# Reading side-chain changes in a minibinder against a putative restriction endonuclease domain

The target is a bacterial protein annotated as containing a putative restriction endonuclease domain. The site of interest spans several strands and their neighboring loops, with a mix of charged, polar and hydrophobic side chains.

Target sequence: MGLDLRITDMAGARPEHSAVIVNFVSAIREQLFQSTCYVFSDNVQYKWNTKDGEEKIVIPDASINCRVKARKGNSFFDIPRFVMEVLSPSTEQYDRGEKMELYRQQEVDEYWIVDWEERKVEIYNLDYDEKQEPQYYLWKVVTEKNKEDLKIVHFQNLQITFEKLFAEIDLV

The binder is a 66-residue minibinder with two helices joined by a loop.

Starting binder: MTPEEREEREAAIAELNDRVADLEGGIGQHYDENGSIEPEILEKFRKAKAKVRAVIKVLQDEIAAS

Co-folded model of the target and the binder:
Amino acid sequence: MGLDLRITDMAGARPEHSAVIVNFVSAIREQLFQSTCYVFSDNVQYKWNTKDGEEKIVIPDASINCRVKARKGNSFFDIPRFVMEVLSPSTEQYDRGEKMELYRQQEVDEYWIVDWEERKVEIYNLDYDEKQEPQYYLWKVVTEKNKEDLKIVHFQNLQITFEKLFAEIDLV
Amino acid sequence: MTPEEREEREAAIAELNDRVADLEGGIGQHYDENGSIEPEILEKFRKAKAKVRAVIKVLQDEIAAS
């Protein structure tokens, strides 16, 4: 969630949205003991300067940051290697537009867009085009039909199944 | 092209995309404890990925031209 979206979320996210975040963070955190990397939920803000010199503040739904010791105060200024955004009606346009562009410019290695209603995960990986400009390349769209393909490409030692990611969200 | 020829190209693209993902996972093994990676190692992986993506583009262009 970026600065431009904070007011639109005043009514709060659906419990299913939060449940996906909790499922992800819980599964990943238990695998990062004694690691230089840590997984964060939607309580951590990142402050970045864009190439236009504008300061942007973003709060990802989840992130994996491997430079946690470089934090200053309550904000991270370094770039997480992974970000996940869970769609809601008020944020989808930004998750596919302005936020995705921000993550691309900052060169976040992997970006997941998760649709809890359709149980769908879009996995984008950062790479460089022939002009050496960073671009996101869609690796896979993972659904129930190909759920065994779910993986965090840039952290292949971290395991999360499709079932775990969407576990019990219907109960909330 | 025939439906079979399109399917072969789509399968090859999927395999090549998985190969790119494997290269990206390999990069992860080279980060140090401070979250940094040697630029030479990163560049070596970028070159390897670029070669694979060039093949993917050829196959995509063949599908688009059919």
């Amino acid at each position: 969630m970026g600065l431009d979206l904070r007011i639109t979320d005043m009514a709060g996210a659906r419990p299913e949205h939060s449940a996906v975040i909790v499922n992800f963070v819980s599964a990943i955190r238990e695998q990062l003991f004694q690691s230089t990397c840590y997984v964060f939920s939607d309580n951590v803000q990142y402050k970045w300067n864009t190439k236009d010199g504008e300061e942007k503040i973003v709060i990802p739904d989840a992130s994996i940051n491997c430079r946690v010791k470089a934090r200053k105060g309550n904000s991270f200024f370094d770039i997480p290697r992974f970000v996940m955004e869970v769609l809601s009606p008020s944020t989808e346009q930004y998750d596919r537009g302005e936020k995705m562009e921000l993550y691309r410019q900052q060169e976040v290695d992997e970006y997941w867009i998760v649709d809890w209603e359709e149980r769908k995960v879009e996995i984008y990986n950062l790479d460089y085009d022939e002009k050496q400009e960073p671009q996101y390349y869609l690796w896979k769209v993972v659904t129930e039909k190909n759920k065994e393909d779910l993986k965090i490409v840039h952290f292949q030692n971290l395991q999360i199944t499709f079932e775990k990611l969407f576990a019990e969200i219907d109960l909330v | 092209m025939t439906p079979e020829e399109r399917e072969e190209r789509e399968a090859a693209i999927a395999e090549l995309n998985d190969r790119v993902a494997d290269l990206e996972g390999g990069i992860g093994q080279h980060y140090d404890e401070n979250g940094s990676i040697e630029p030479e190692i990163l560049e070596k992986f970028r070159k390897a990925k670029a070669k694979v993506r060039a093949v993917i583009k050829v196959l995509q262009d063949e599908i688009a031209a059919s």

Every structure and outcome here comes from computational prediction, and none from a laboratory measurement. Each mutant is made from the best design so far, called the parent, and is compared with it. Changes are always in the binder.

## A21P, D22E and N34S

All three positions lie in helix 1. A21 rests against target W139 and V153, D22 forms a salt bridge with target K151, and the backbone of N34 hydrogen-bonds to target R67.

This mutant, compared with the parent, is predicted to have much lower affinity and is discarded. It has no reliable docked structure. Proline lacks the amide hydrogen that a helix needs, making A21P a suspect, but the three effects cannot be separated.

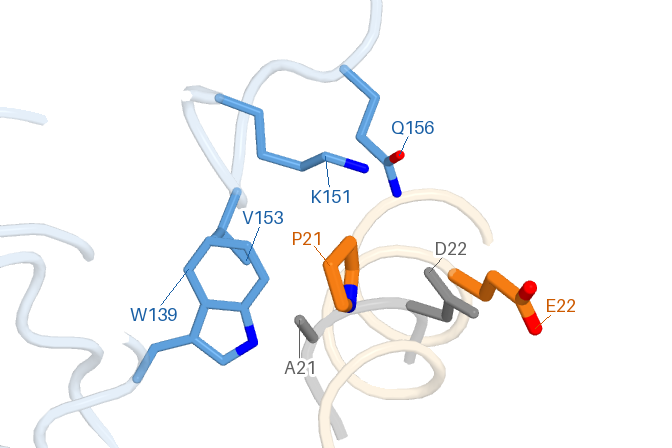
A21P and D22E near target W139, K151, V153 and Q156, with old side chains gray, new ones orange and target residues blue. These views use one predicted model apiece and draw its polar contacts as dashes; the discussion ignores those that don't recur across predictions.

## Y31W

Y31, in helix 1, lies against target R81. With Y31W applied, binding is presumably much reduced, and the parent stays. The mutant cannot be placed on the target with confidence. Tryptophan can also stack with arginine, but its larger ring system may not fit here.

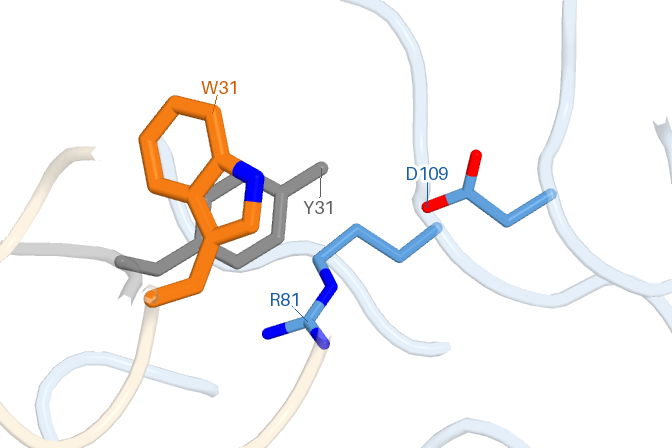
Y31W beside target R81 and D109.

## K49I

K49, in helix 2, lies along target D127 and forms a salt bridge with it. When K49I is applied, contact with the target should weaken, so the change is dropped. The binding geometry becomes uncertain. Isoleucine keeps a hydrocarbon surface but offers the carboxylate no partner, which probably explains the loss.

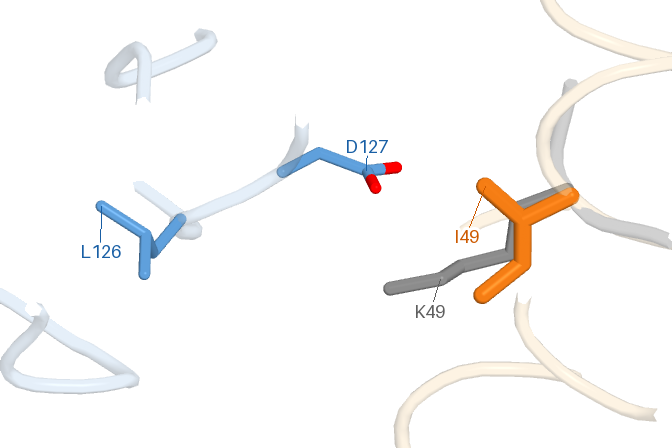
K49I beside target L126 and D127.

## K49D

The same lysine, paired with target D127, now becomes aspartate. Under K49D, predicted binding is far worse, and the lysine stays. No dependable arrangement of the complex emerges. Reversing the charge likely turns attraction to D127 into repulsion.

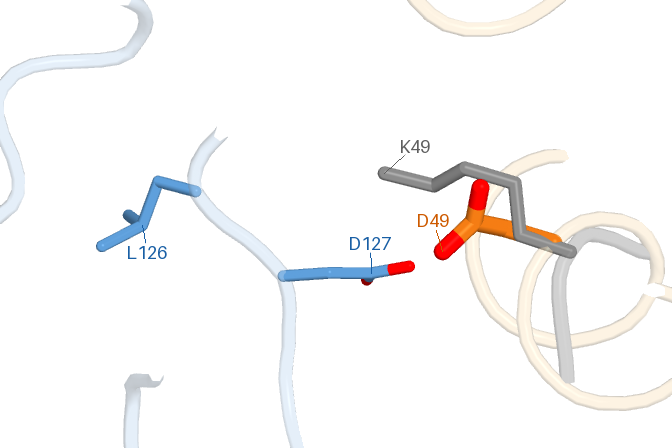
K49D, laid onto the parent's pose, beside target L126 and D127.

## H30V, D32Y and E38P

H30 and D32 sit in helix 1, and E38 in the loop. None has a steady contact with the target.

Together these changes likely favor complex formation, and the mutant becomes the parent. Y32 now rests against target F155, while V30 and P38 still make no lasting contact. The new aromatic packing is a plausible source of the gain, though this mutant alone cannot exclude effects of the other two changes on the binder's shape.

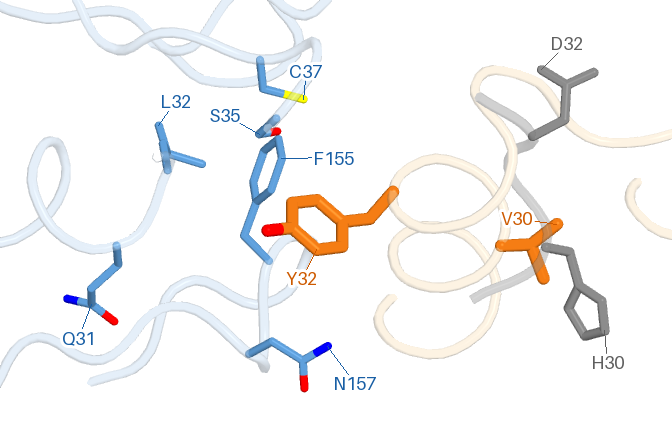
D32Y and H30V, with the old binder laid onto the new pose, near target L32, S35, C37, F155 and N157.

## R53K

R53, in helix 2, touches target D127 and Y137 and forms a salt bridge with D127. R53K seems to diminish affinity sharply in the model and is not kept.

Lysine preserves both the contact and the salt bridge with D127, but no longer touches Y137. Positive charge alone therefore appears insufficient. Arginine's longer reach and flat guanidinium group probably let it serve the carboxylate and the ring at once.

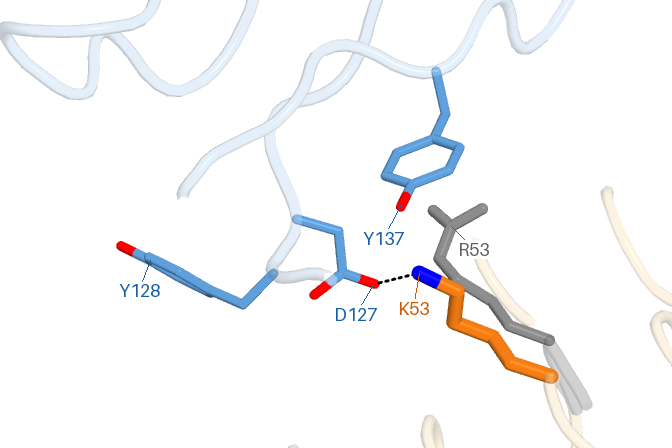
R53K among target D127, Y128 and Y137.

## A21I, Y32L and R53I

In the parent, A21 meets target W139 and V153, Y32 meets target F155, and R53 spans target D127 and Y137. The combination is predicted to reduce affinity greatly and is set aside.

Its position on the target is unresolved. Losing the arginine could be enough, given R53K, but extra bulk at 21 or the missing ring at 32 may contribute.

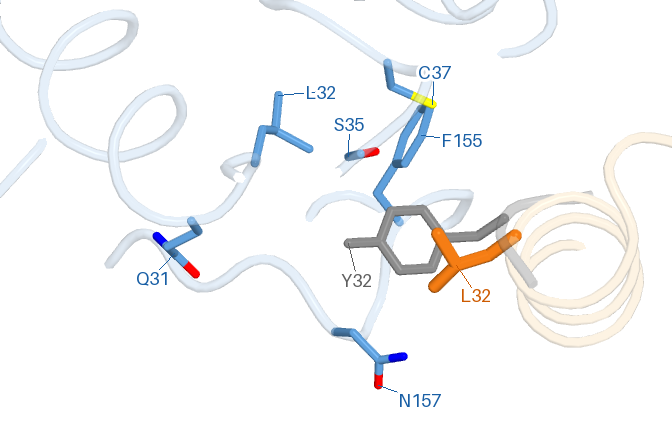
Y32L, laid onto the parent's pose, near target L32, C37, F155 and N157.

## Y32D

This change returns Y32, which leans on target F155, to the starting aspartate, leaving V30 and P38 in place. With Y32D applied, binding is presumably reduced, so tyrosine stays.

D32 forms a salt bridge with target R81 in place of the F155 contact. The reversal isolates position 32 and supports a role for tyrosine in the earlier gain. Covering a hydrophobic surface is apparently worth more here than this ion pair.

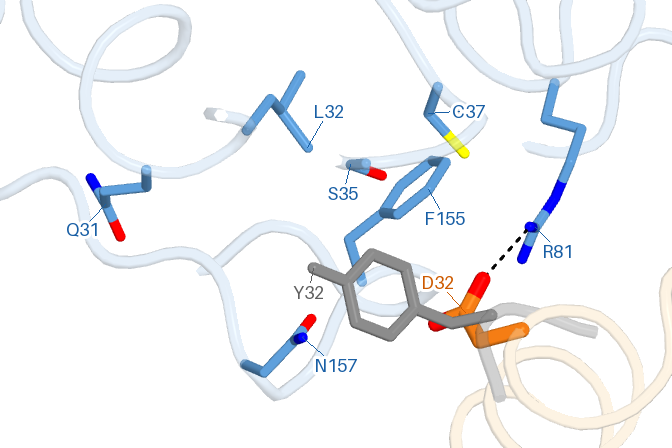
Y32D near target S35, C37, R81, F155 and N157.

## G28V, Y32K and K49S

G28, in helix 1, only grazes target R81 and H154. Y32 contacts target F155, and K49 pairs with target D127. When all three changes are applied, contact with the target should weaken greatly, and the parent is retained.

No credible complex is found. Two useful side chains disappear together, so we cannot tell whether position 28 has room for valine.

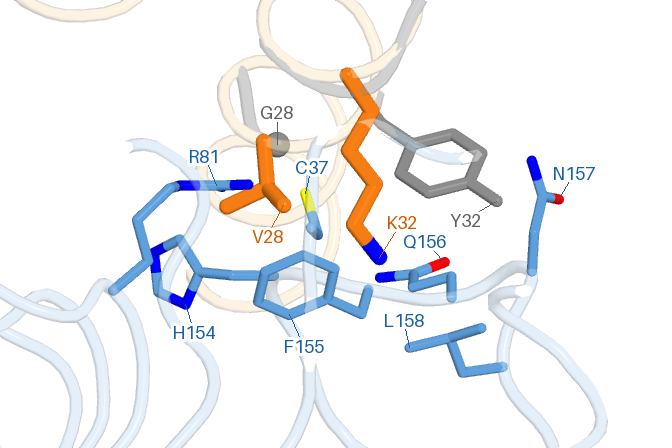
Y32K and G28V, laid onto the parent's pose, near target C37, R81, H154, F155 and N157.

## R53P

Here proline replaces the arginine that reaches target D127 and Y137. Under R53P, computed binding is far worse, and the change is rejected. The model settles on no trustworthy placement. Proline cannot supply arginine's charge or reach, and it may also kink helix 2.

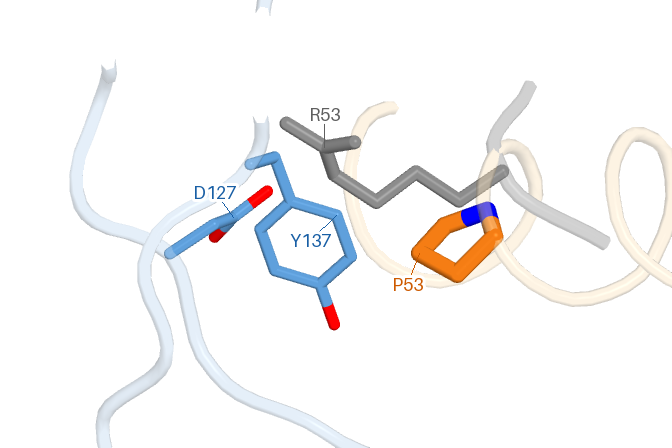
R53P, laid onto the parent's pose, beside target D127 and Y137.

## K49Q

Glutamine offers a long, polar, neutral side chain in place of the lysine paired with target D127. K49Q likely disfavors complex formation strongly and is dropped. The docking is again uncertain.

Isoleucine, aspartate and glutamine all remove the positive charge, suggesting that the salt bridge matters. The contacts do not explain why isoleucine costs less than glutamine.

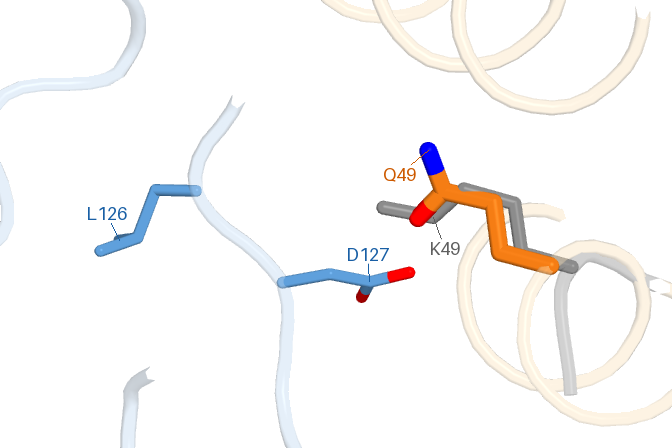
K49Q, laid onto the parent's pose, beside target L126 and D127.

## E24D

In the parent, E24 of helix 1 touches target V153 and H154 and hydrogen-bonds to H154. Its carboxylate lies near that of target D127. E24D seems to enhance predicted affinity greatly, and this mutant becomes the parent.

D24 keeps the contact with H154 but gives up the hydrogen bond and V153. Shorter by one methylene, it no longer sits close to D127. Relief of repulsion, perhaps with an easier fit, probably outweighs the lost contacts.

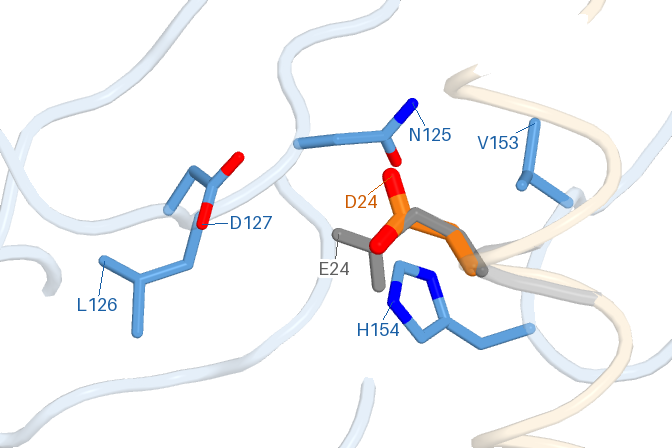
E24D among target N125, D127, V153 and H154.

## D18E

D18, in helix 1, hydrogen-bonds to target W139 and forms a salt bridge with target K140. D18E is predicted to preserve affinity, so the parent stands.

Glutamate keeps both interactions and adds packing against W139. Elsewhere, Y31 gains a hydrogen bond to target R81, while A21, D22 and Y32 lose links to target V153, K151 and N157, respectively. These shifts may roughly cancel.

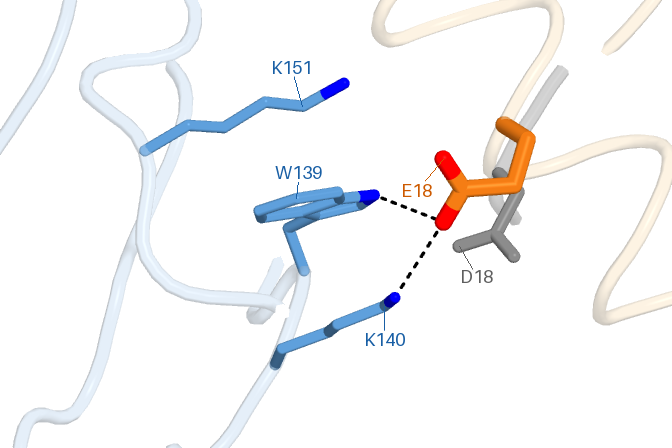
D18E near target W139, K140 and K151.

## I63L

I63, near the end of helix 2, has no steady target contact. With I63L applied, binding is presumably maintained, and the change is not adopted. Leucine also stays clear of the target, so little effect is expected from exchanging these similar side chains.

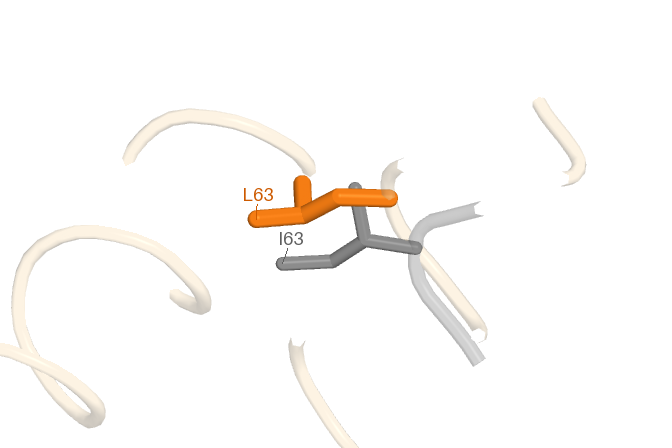
I63L, with no target residue close enough to draw.

## Y31A

This change removes the ring that lies against target R81. When Y31A is applied, binding should persist about unchanged, and the parent is kept.

Alanine only brushes R81, but the backbone of G28 now hydrogen-bonds to that arginine. Y32 trades its hydrogen bond to target N157 for one to target S35. Taken with Y31W, this suggests that position 31 tolerates losing bulk better than gaining it.

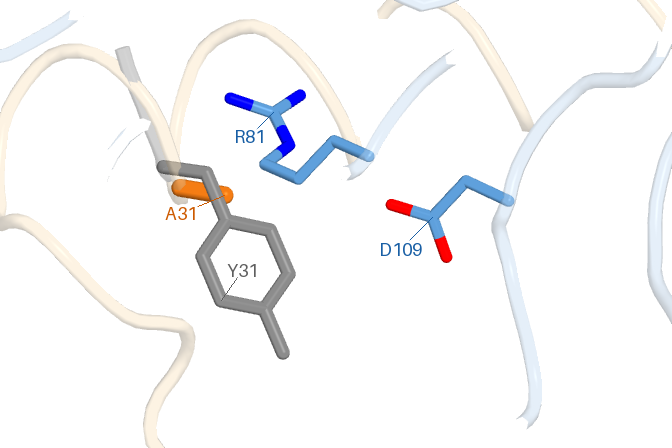
Y31A beside target R81 and D109.

## D24E, Y32D and P38E

D24 touches target H154. In this parent, Y32 lies against target C37, F155 and N157 and hydrogen-bonds to N157, while P38 has no steady contact. Under these three reversions, predicted binding is far worse, and none is kept.

E24 contacts target N125 and H154 and hydrogen-bonds to N125, but again approaches target D127. D32 pairs with target R81, Y31 loses its packing there, and E38 remains unengaged. The loss agrees with the single changes at 24 and 32, and leaves the role of 38 open.

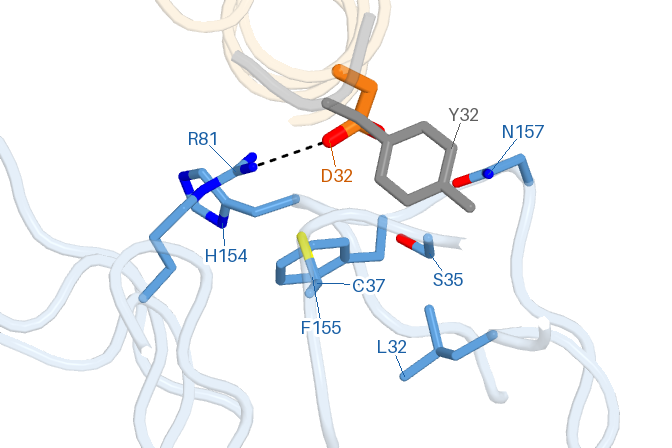
Y32D near target C37, R81, H154, F155 and N157.

## A21V

A21 sits against target W139 and V153. A21V likely leaves complex formation about unaffected, so alanine stays.

Valine keeps both contacts and adds a backbone hydrogen bond with target Q156. D24 gains contact with V153, and Y31 hydrogen-bonds to target R81. However, D18 loses its bonds to target W139 and K140, and D22 its salt bridge to target K151. The extra bulk seems to be accommodated at its neighbors' expense.

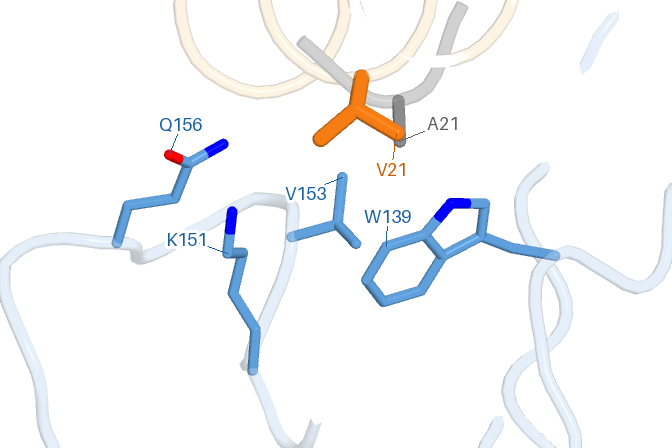
A21V among target W139, K151, V153 and Q156.

## D18Q

This change neutralizes the aspartate bonded to target W139 and K140. D18Q seems to leave modelled affinity intact, and the parent is unchanged.

Glutamine makes only glancing contact with target W139 and K151. A21 loses target V153 and D22 loses its salt bridge, while Y31 gains a hydrogen bond to target R81 and Y32 a backbone hydrogen bond with target T36. The charge at 18 thus appears dispensable.

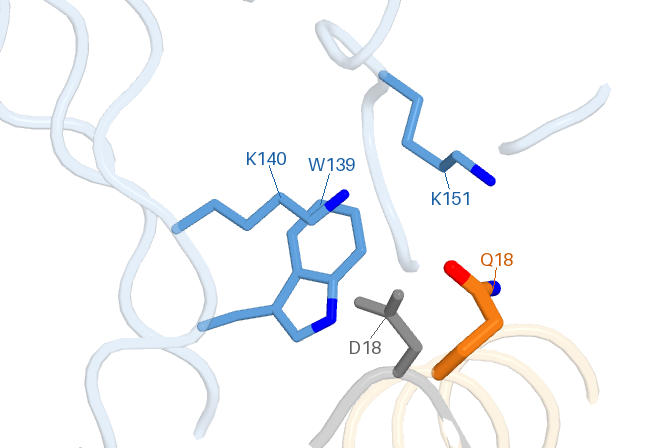
D18Q near target W139, K140 and K151.

## V20L, D24Q and Y31R

In helix 1, V20 has no steady contact, D24 touches target H154, and Y31 touches target R81. The mutant is predicted to have much lower affinity than the parent and is discarded.

L20 remains unengaged. Q24 contacts target N125 and H154 and hydrogen-bonds to N125 and the backbone of target L126. R31 forms a salt bridge with target D109, while Y32 loses its hydrogen bond to target N157. The new bonds do not explain the outcome. Length at 24 or a positive charge near R81 could be responsible, but neither is isolated.

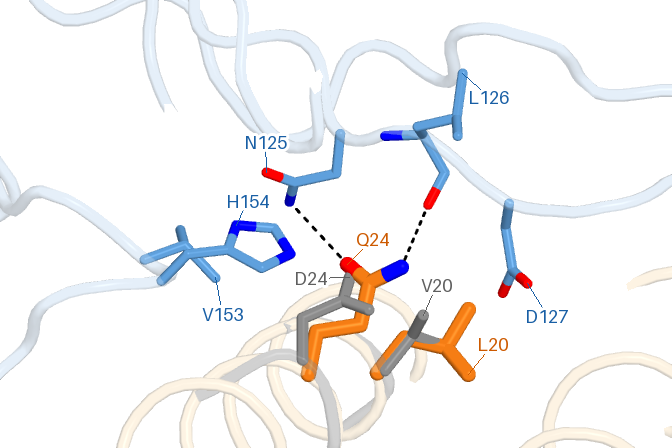
D24Q and V20L near target N125, L126, D127, V153 and H154.

## The resulting design

The best design carries E24D, H30V, D32Y and E38P. It is predicted to bind far better than the starting design, and its interface is modelled with confidence.

Final binder: MTPEEREEREAAIAELNDRVADLDGGIGQVYYENGSIPPEILEKFRKAKAKVRAVIKVLQDEIAAS

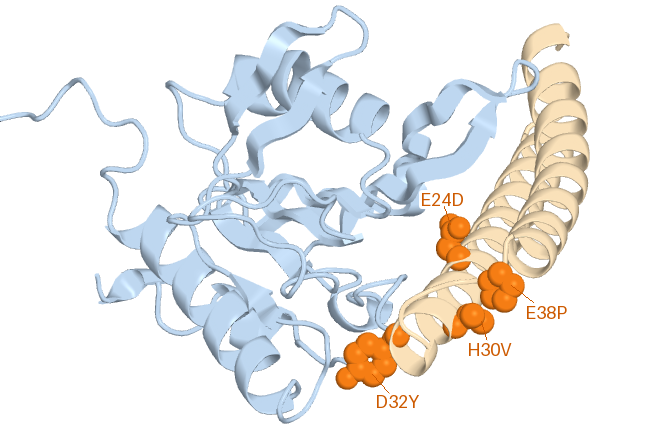
The whole final complex, with the target pale blue, the binder pale orange and side chains that differ from the start as orange spheres.

## What the target wants

The predictions favor positive side chains on helix 2 facing target D127: lysine at 49 and arginine at 53, where it also reaches target Y137. Nearby, R46 contacts and hydrogen-bonds to target Y128, though its importance is untested.

On helix 1, they favor a short aspartate at 24, touching target H154 while staying clear of D127, and tyrosine at 32, covering target C37, F155 and N157. Alanine or valine suits position 21, against target W139 and V153. Position 18 accepts aspartate, glutamate or glutamine, and position 31 accepts tyrosine or alanine. The salt bridge from D22 to target K151 can be lost with little predicted cost when other contacts adjust.

The predictions argue against removing the charge at 49, replacing the arginine at 53 even with lysine, and placing glutamate at 24, aspartate at 32 or tryptophan at 31. Added hydrogen bonds and salt bridges do not reliably improve predicted binding here, so each is best weighed against the packing it displaces and the charges it brings together.